# Nanobody side chains at an inorganic pyrophosphatase interface

Target, inorganic pyrophosphatase: MENLFWSRLDQLIASSEIIIDRPKGSRHPRYPDFTYPLDYGYLTGTTTVDGHGVDVWQGSVEHRRLTAIACTVDIEKKDAEIKLIIGCTEEDIGIIEDFHNGPFQSAIIIRRE

Starting nanobody: QVQLQESGGGLVQAGGSLRLSCKASGITISPLFMTWYRQAPGKERELVALIDDGGLIPTVDSVKGRFTISRDNVQNTVYLEMNNLKPEDTAVYYCNAVDIDTLRHYWGQGTQVTVSS

This is the structural model for those sequences.
Amino acid sequence: MENLFWSRLDQLIASSEIIIDRPKGSRHPRYPDFTYPLDYGYLTGTTTVDGHGVDVWQGSVEHRRLTAIACTVDIEKKDAEIKLIIGCTEEDIGIIEDFHNGPFQSAIIIRRE
Amino acid sequence: QVQLQESGGGLVQAGGSLRLSCKASGITISPLFMTWYRQAPGKERELVALIDDGGLIPTVDSVKGRFTISRDNVQNTVYLEMNNLKPEDTAVYYCNAVDIDTLRHYWGQGTQVTVSS
């Protein structure tokens, strides 16, 4: 039986829309040597502490299923967040994990059963 | 072409009941997430009830167990039973369907519910 946490995320996604504001290949606004390796954006109608929506990675698979989350800790920004991982292969998830692991940020990936 | 058509709205006295229907055509609702929203004048649209493709229904505190969503996949229709209506329930009620595999949304045009005190 699926954990209610994942069902709640599906409900949140279904009651929102994904906006991609950092398309694959676009440059990172703070670190111009980095580009976004996949489409990155947020869910409309959701809020976080800083007033932006819940973040979303959208991968290479045609379906838009939620398959995992990335749990990030950033010691420079002094925050911790979850990022939704939608439409991603295992290769895409590895790319996302690498993106979120650097000198000031770390992430773990929690996969959906 | 896909259409969602709401019906069953109207004027009702406080304490009364209404049953809203949302008939779908051009799409089969059984694999979809079906949602009722409402929007009162000058307010943001708010979620009222949701039934997912597995039949799971989250409880929404704003209606405190007074509203019940259900679906009839044979008639391709979703319902909202609204009991013990209050003036603050006055709004346009919208039916929404979401295909969770594509995240495509379909919207109805809405039906007015007016609750007089």

The site combines a helical stretch of the target, from L4 to S15, with loop residues S16 and H63 to L66 and strand residues I18, Q58 and I86. The nanobody's CDR1 and CDR2 loops face the helix, while CDR3 reaches from the helix to the target's R64 and R65.

All structures and binding outcomes here are computed, and none comes from an assay. Numbering runs sequentially along each chain, without an antibody numbering scheme. Swaps always name binder residues, and each mutant is built on and compared with the running best, initially the starting nanobody.

## 1. D52Y + L56N + D101S

The D52Y + L56N + D101S mutant is predicted to have reduced affinity. In CDR2, D52 and L56 only graze the target helix, whereas D101 in CDR3 forms a salt bridge with target R65 and a backbone hydrogen bond with target R64. Serine cannot supply that charge, a plausible cost, but the mutant has no reliable pose to examine.

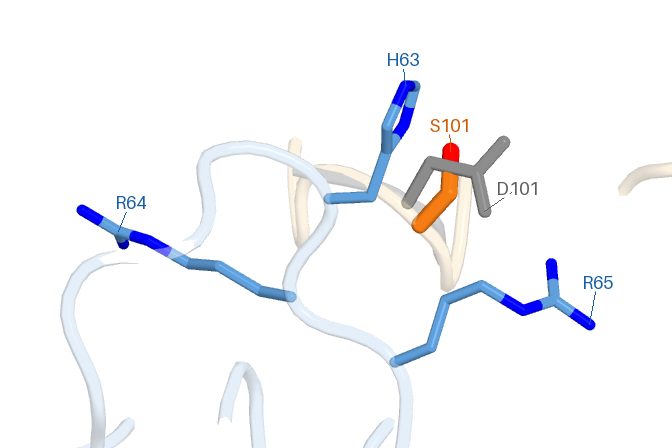
D101S beside target H63, R64 and R65, with the old side chain gray, the new one orange and target residues blue. The close-ups each come from a single predicted structure, whose polar contacts are dashed; the description keeps to bonds found in a majority of the models.

## 2. F33H + I100Q + D101V

With F33H + I100Q + D101V, the complex is expected to form less readily. F33 in CDR1 normally lies against target D10, Q11 and A14, and I100 in CDR3 against target A14. The swaps make both positions more polar and remove the charge at 101. Any could contribute, and the mutant's placement is uncertain.

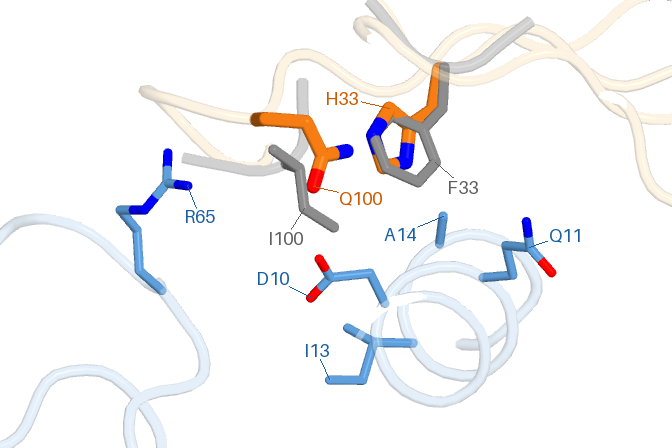
I100Q and F33H, overlaid on the earlier pose, near target D10, Q11, I13, A14 and R65.

## 3. D52F + L56I

Predicted binding after D52F + L56I is weaker. Both original residues brush target Q11, and L56 also skims target L4 and S7. No dependable pose emerges, and such light contacts do not explain the loss.

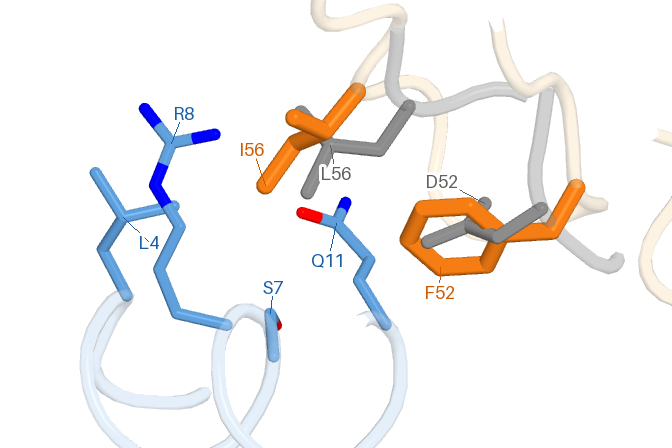
L56I and D52F, overlaid on the earlier pose, near target L4, S7, R8 and Q11.

## 4. V98F

The calculations indicate that V98F favors complex formation. Valine at this CDR3 position meets only target A14, while phenylalanine also reaches target I13, suggesting that the larger ring covers this nonpolar patch better. Elsewhere, binder D53 gains a salt bridge with target R65, binder I100 leaves target A14, and binder L103 leaves target I13. This mutant becomes the running best.

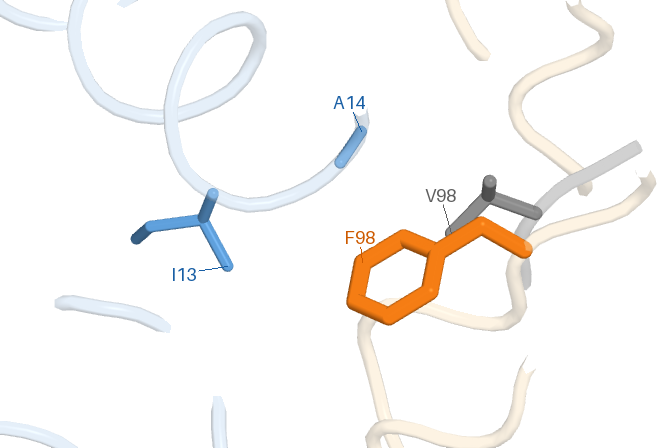
V98F beside target I13 and A14.

## 5. F33L + L103F + H105D

The predicted binding outlook for F33L + L103F + H105D is strongly negative. The swaps remove the F33 ring from the helix, enlarge a CDR3 leucine resting on target I18 and R64, and replace a histidine that hydrogen-bonds to the backbone of target S16. Without a trustworthy pose, their effects cannot be separated.

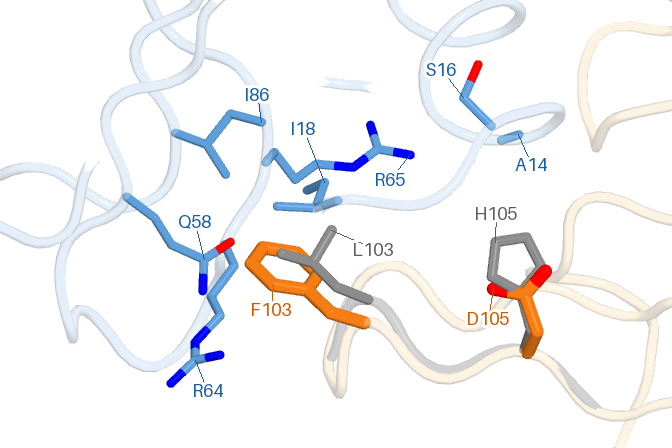
L103F and H105D, overlaid on the earlier pose, near target A14, S16, I18, Q58, R64, R65 and I86.

## 6. P58Y + L103Q

Judged against the running best, the computed effect of P58Y + L103Q is a large improvement. Q103 keeps the contact with target I18, and a hydrogen bond to the target R64 backbone replaces packing on that residue. In CDR2, P58 rests on target Q11, whereas Y58 only grazes target R8 and Q11.

Nearby, binder L56 now packs against target L4 and Q11 and makes a backbone hydrogen bond to Q11, although the binder's D53 salt bridge disappears. Replacing the rigid proline may let CDR2 settle against the helix. Both swaps enter the running best.

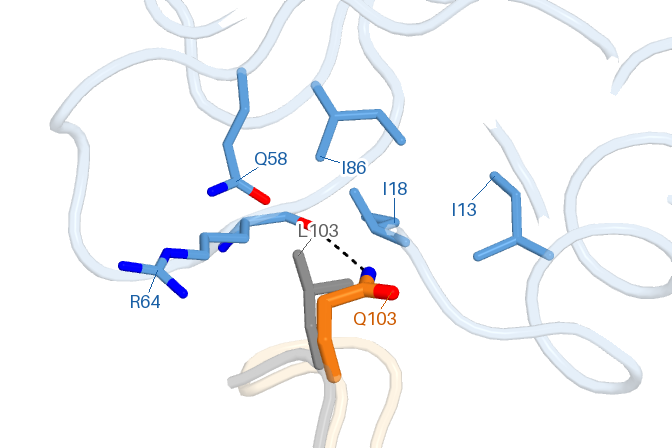
L103Q beside target I13, I18, Q58, R64 and I86.

## 7. L56F + D101Y

In the model, L56F + D101Y sharply reduces affinity. Bulky rings replace both the leucine seated on target L4 and Q11 and the aspartate paired with target R65. Crowding or lost charge could be responsible, but the mutant cannot be placed with confidence.

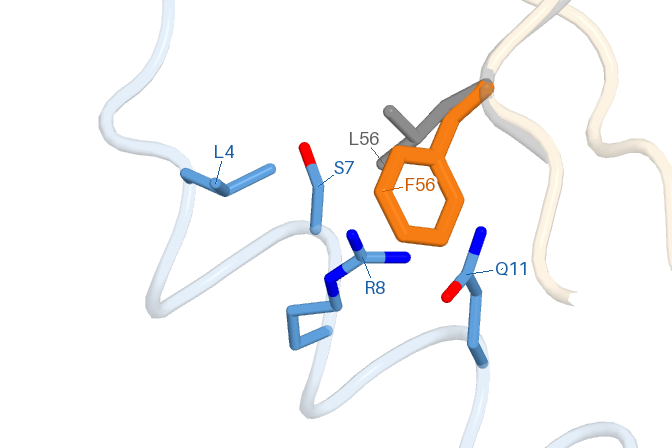
L56F, overlaid on the earlier pose, near target L4, S7, R8 and Q11.

## 8. F98V + Q103L

After F98V + Q103L, the complex is expected to form about as readily. V98 gives up target I13, but L103 picks it up while packing on target I18 and R64. Binder I100 regains target A14, and binder H105 loses its bond to target S16. The running best is unchanged.

This mutant is simply the starting nanobody with P58Y, so that swap alone appears to deliver a substantial predicted gain.

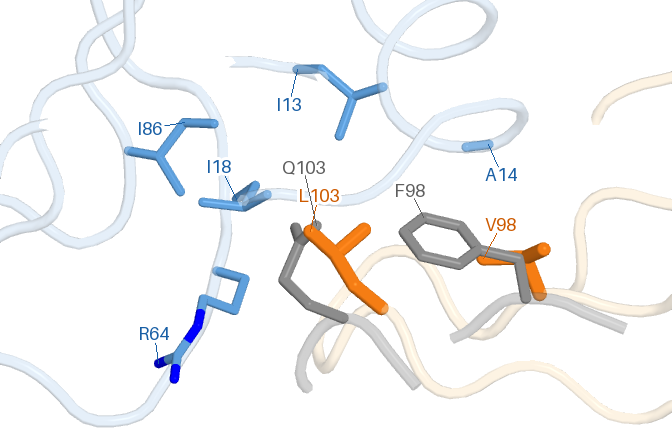
Q103L and F98V beside target I13, A14, I18, R64 and I86.

## 9. Y58R + D101Q

Modelled binding after Y58R + D101Q is much weaker. R58 hydrogen-bonds to target S15, but neighboring binder I57 loses its backbone bond to target R8. Q101 keeps the backbone bond with target R64 and lies against target H63 and R65, yet a neutral amide cannot form the salt bridge. The new contacts apparently fail to repay these losses.

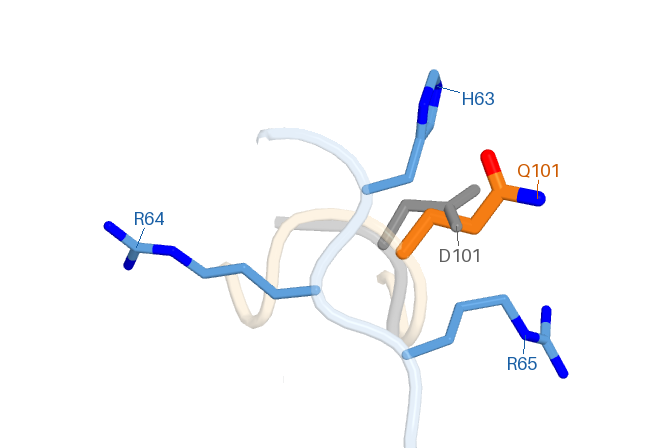
D101Q beside target H63, R64 and R65.

## 10. I100Y + T102I + Q103L

The calculations indicate that I100Y + T102I + Q103L favors the complex. In the running best, I100 packs only on target D10. Y100 spreads across target D10, I13 and R65 and hydrogen-bonds to D10 and the target L66 backbone, a good match for a ring with a polar tip. L103 trades its backbone bond with target R64 for packing on target I18, Q58, R64 and I86. Position 102 makes no lasting contact with either side chain.

Binder D53 recovers its salt bridge and binder D101 packs on target H63, while binder L56 stops packing on target Q11. The gain belongs to the combination, which becomes the running best.

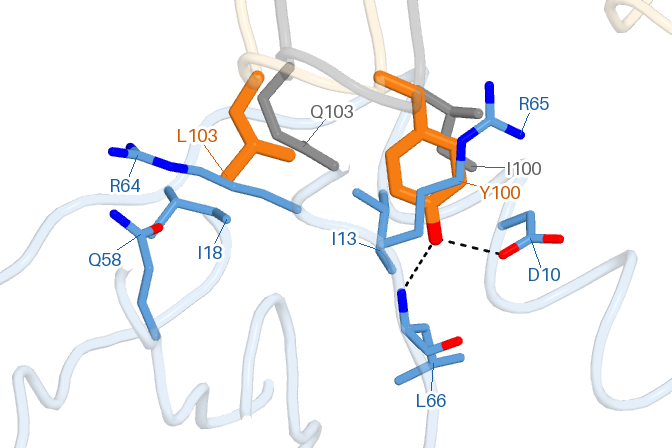
I100Y and Q103L beside target D10, I13, I18, Q58, R64, R65 and L66.

## 11. L50D + Y58W + F98K

For L50D + Y58W + F98K, the computed outlook is strongly negative. Charges replace CDR2's L50, which leans on target Q11, and F98, which covers target I13 and A14, while the ring at 58 grows. Burying unpaired charges is generally costly, though no reliable pose confirms that here.

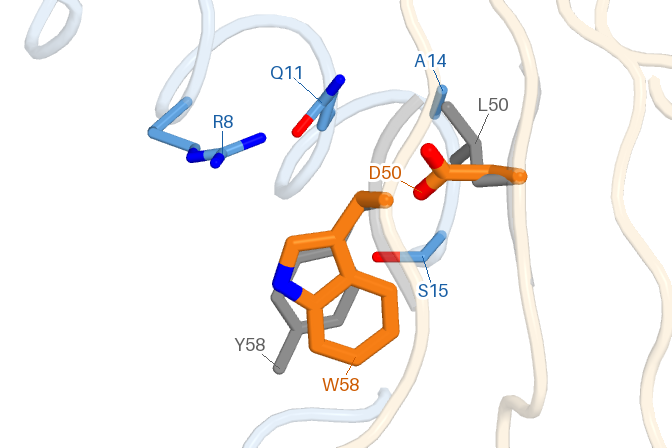
Y58W and L50D, overlaid on the earlier pose, near target R8, Q11, A14 and S15.

## 12. Y58V + Y100S + D101A

The predicted effect of Y58V + Y100S + D101A is a large reduction in binding. V58 grazes the helix much as tyrosine does, but S100 loses the tyrosine's network and merely brushes target R64. A101 retains only the backbone bond with that residue. Binder D53 also loses its salt bridge and binder L103 leaves target I86, though binder L56 regains target Q11. The shortened CDR3 side chains seem the likeliest cause.

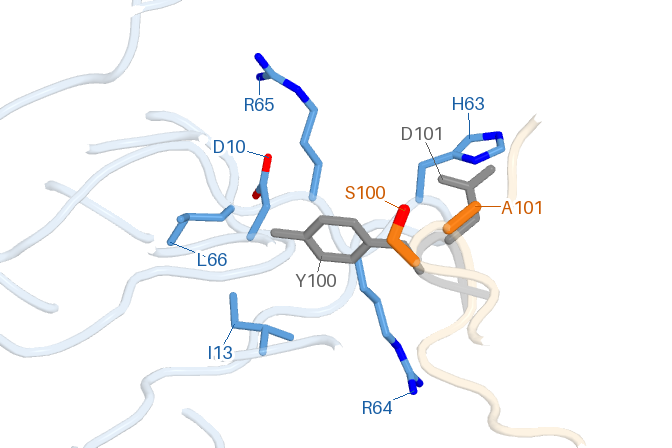
Y100S and D101A beside target D10, I13, H63, R64, R65 and L66.

## 13. F33R + D101S

The F33R + D101S mutant is predicted to have far lower affinity. A flexible cation replaces the ring lying on target D10 and A14, and serine removes the charge facing target R65. Both changes may matter, but the pose is too uncertain to tell.

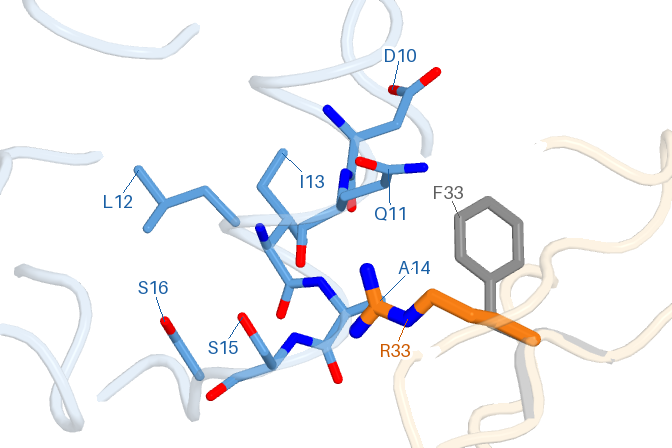
F33R, overlaid on the earlier pose, near target D10 through S16.

## 14. T28S + I57T + Y100L

With T28S + I57T + Y100L, the modelled complex forms less readily. Position 28 in CDR1 has no steady contact before or after, and T57 makes a backbone hydrogen bond to target R8, which I57 only skims. L100 still packs on target D10, I13 and R65 but lacks the tyrosine's hydrogen bonds, a possible reason for the decline. Packing also shifts elsewhere: binder H105 gains target E17, while binder D101 and L103 lose target H63 and I86, respectively.

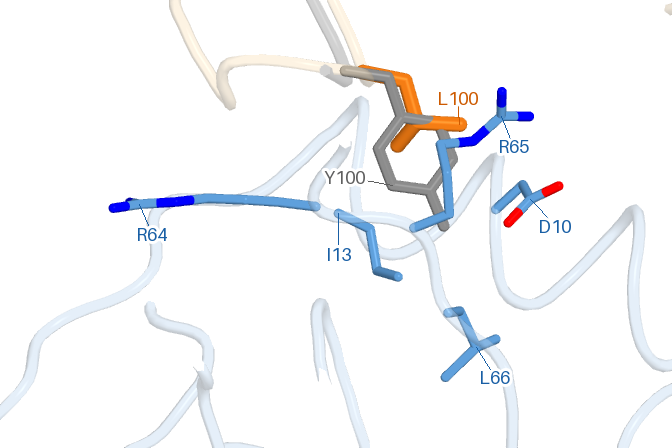
Y100L beside target D10, I13, R64, R65 and L66.

## 15. F98M

Computed binding after F98M is weaker. Methionine keeps target A14 but misses target I13, and binder L103 slips off target I86. Since valine here also misses I13, the ring's breadth seems to matter beyond its nonpolar character.

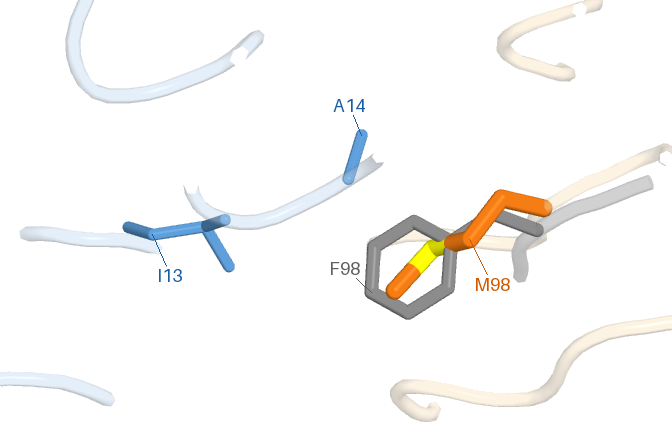
F98M beside target I13 and A14.

## 16. Y100F

The calculations indicate that Y100F disfavors complex formation. The ring still packs on target D10, I13 and R65 and adds target R64, but the hydrogen bonds to target D10 and L66 vanish. Only the hydroxyl has been removed, so its bonding probably contributes to the tyrosine's predicted advantage.

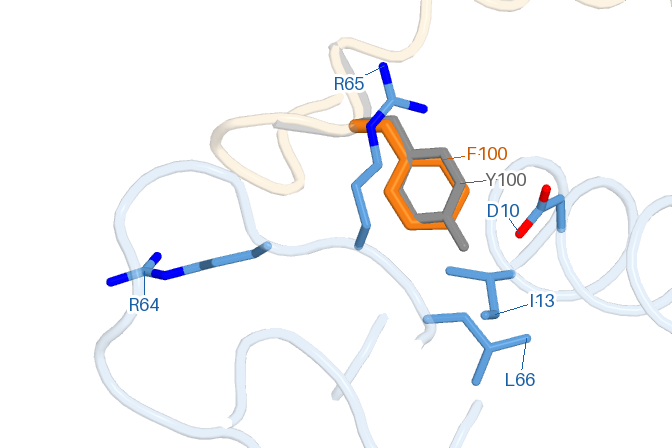
Y100F beside target D10, I13, R64, R65 and L66.

## 17. D52N + D53S + D101N

The predicted outlook for D52N + D53S + D101N is strongly negative. All three swaps remove a negative charge, and both D53 and D101 normally pair with target R65. Asparagine preserves aspartate's approximate shape, which points to charge as the issue, although no credible pose is obtained.

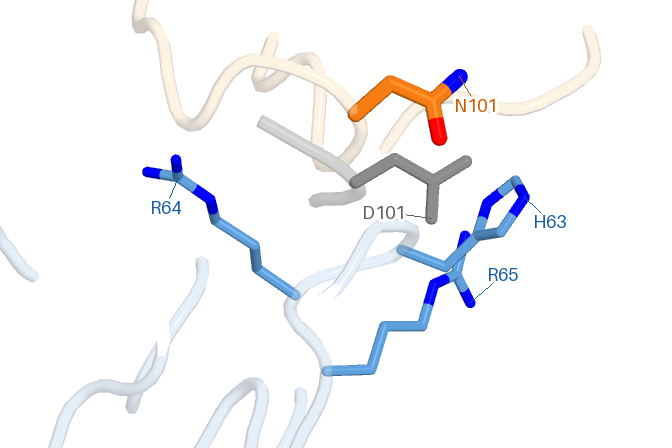
D101N, overlaid on the earlier pose, near target H63, R64 and R65.

## The resulting design

The best design is mutant 10, which differs from the start by P58Y + V98F + I100Y + T102I. It is predicted to bind far better than the starting nanobody, and its interface is modelled with confidence.

Final nanobody: QVQLQESGGGLVQAGGSLRLSCKASGITISPLFMTWYRQAPGKERELVALIDDGGLIYTVDSVKGRFTISRDNVQNTVYLEMNNLKPEDTAVYYCNAFDYDILRHYWGQGTQVTVSS

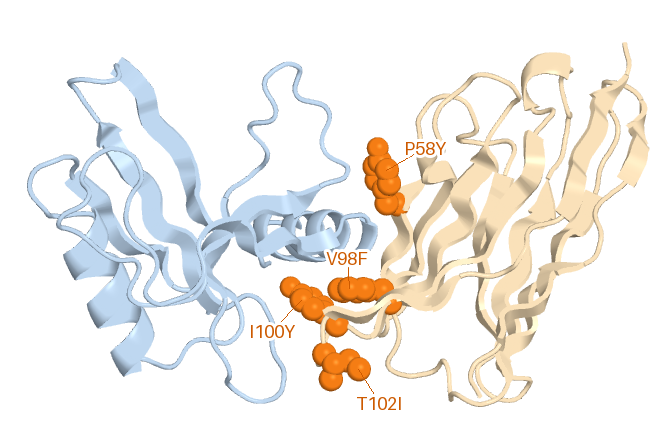
The final complex, with the target pale blue, the binder pale orange and side chains that differ from the start as orange spheres.

## What this target wants

The predictions favor a binder whose CDR3 carries most of the interface. Position 98 suits phenylalanine, covering target I13 and A14. Position 100 suits tyrosine, whose ring packs while its hydroxyl offers bonds toward target D10 and L66. Single swaps support both choices. Leucine at 103 fits against target I18, Q58, R64 and I86, though glutamine is also tolerated, and H105 bonds to the target S16 backbone.

Target R65 appears to want acidic partners, supplied by binder D53 and D101. Every mutant lacking D101 is predicted to bind worse, although each carries other swaps too.

Along the target helix, the models favor keeping the binder's nonpolar F33, L50 and L56, and having tyrosine rather than proline at 58, despite its scant direct contact. I102 has no demonstrated role.

The predictions argue against neutralizing the aspartates facing target R65, putting charges at binder positions 33, 50 or 98, and stripping the ring from position 98 or the hydroxyl from position 100.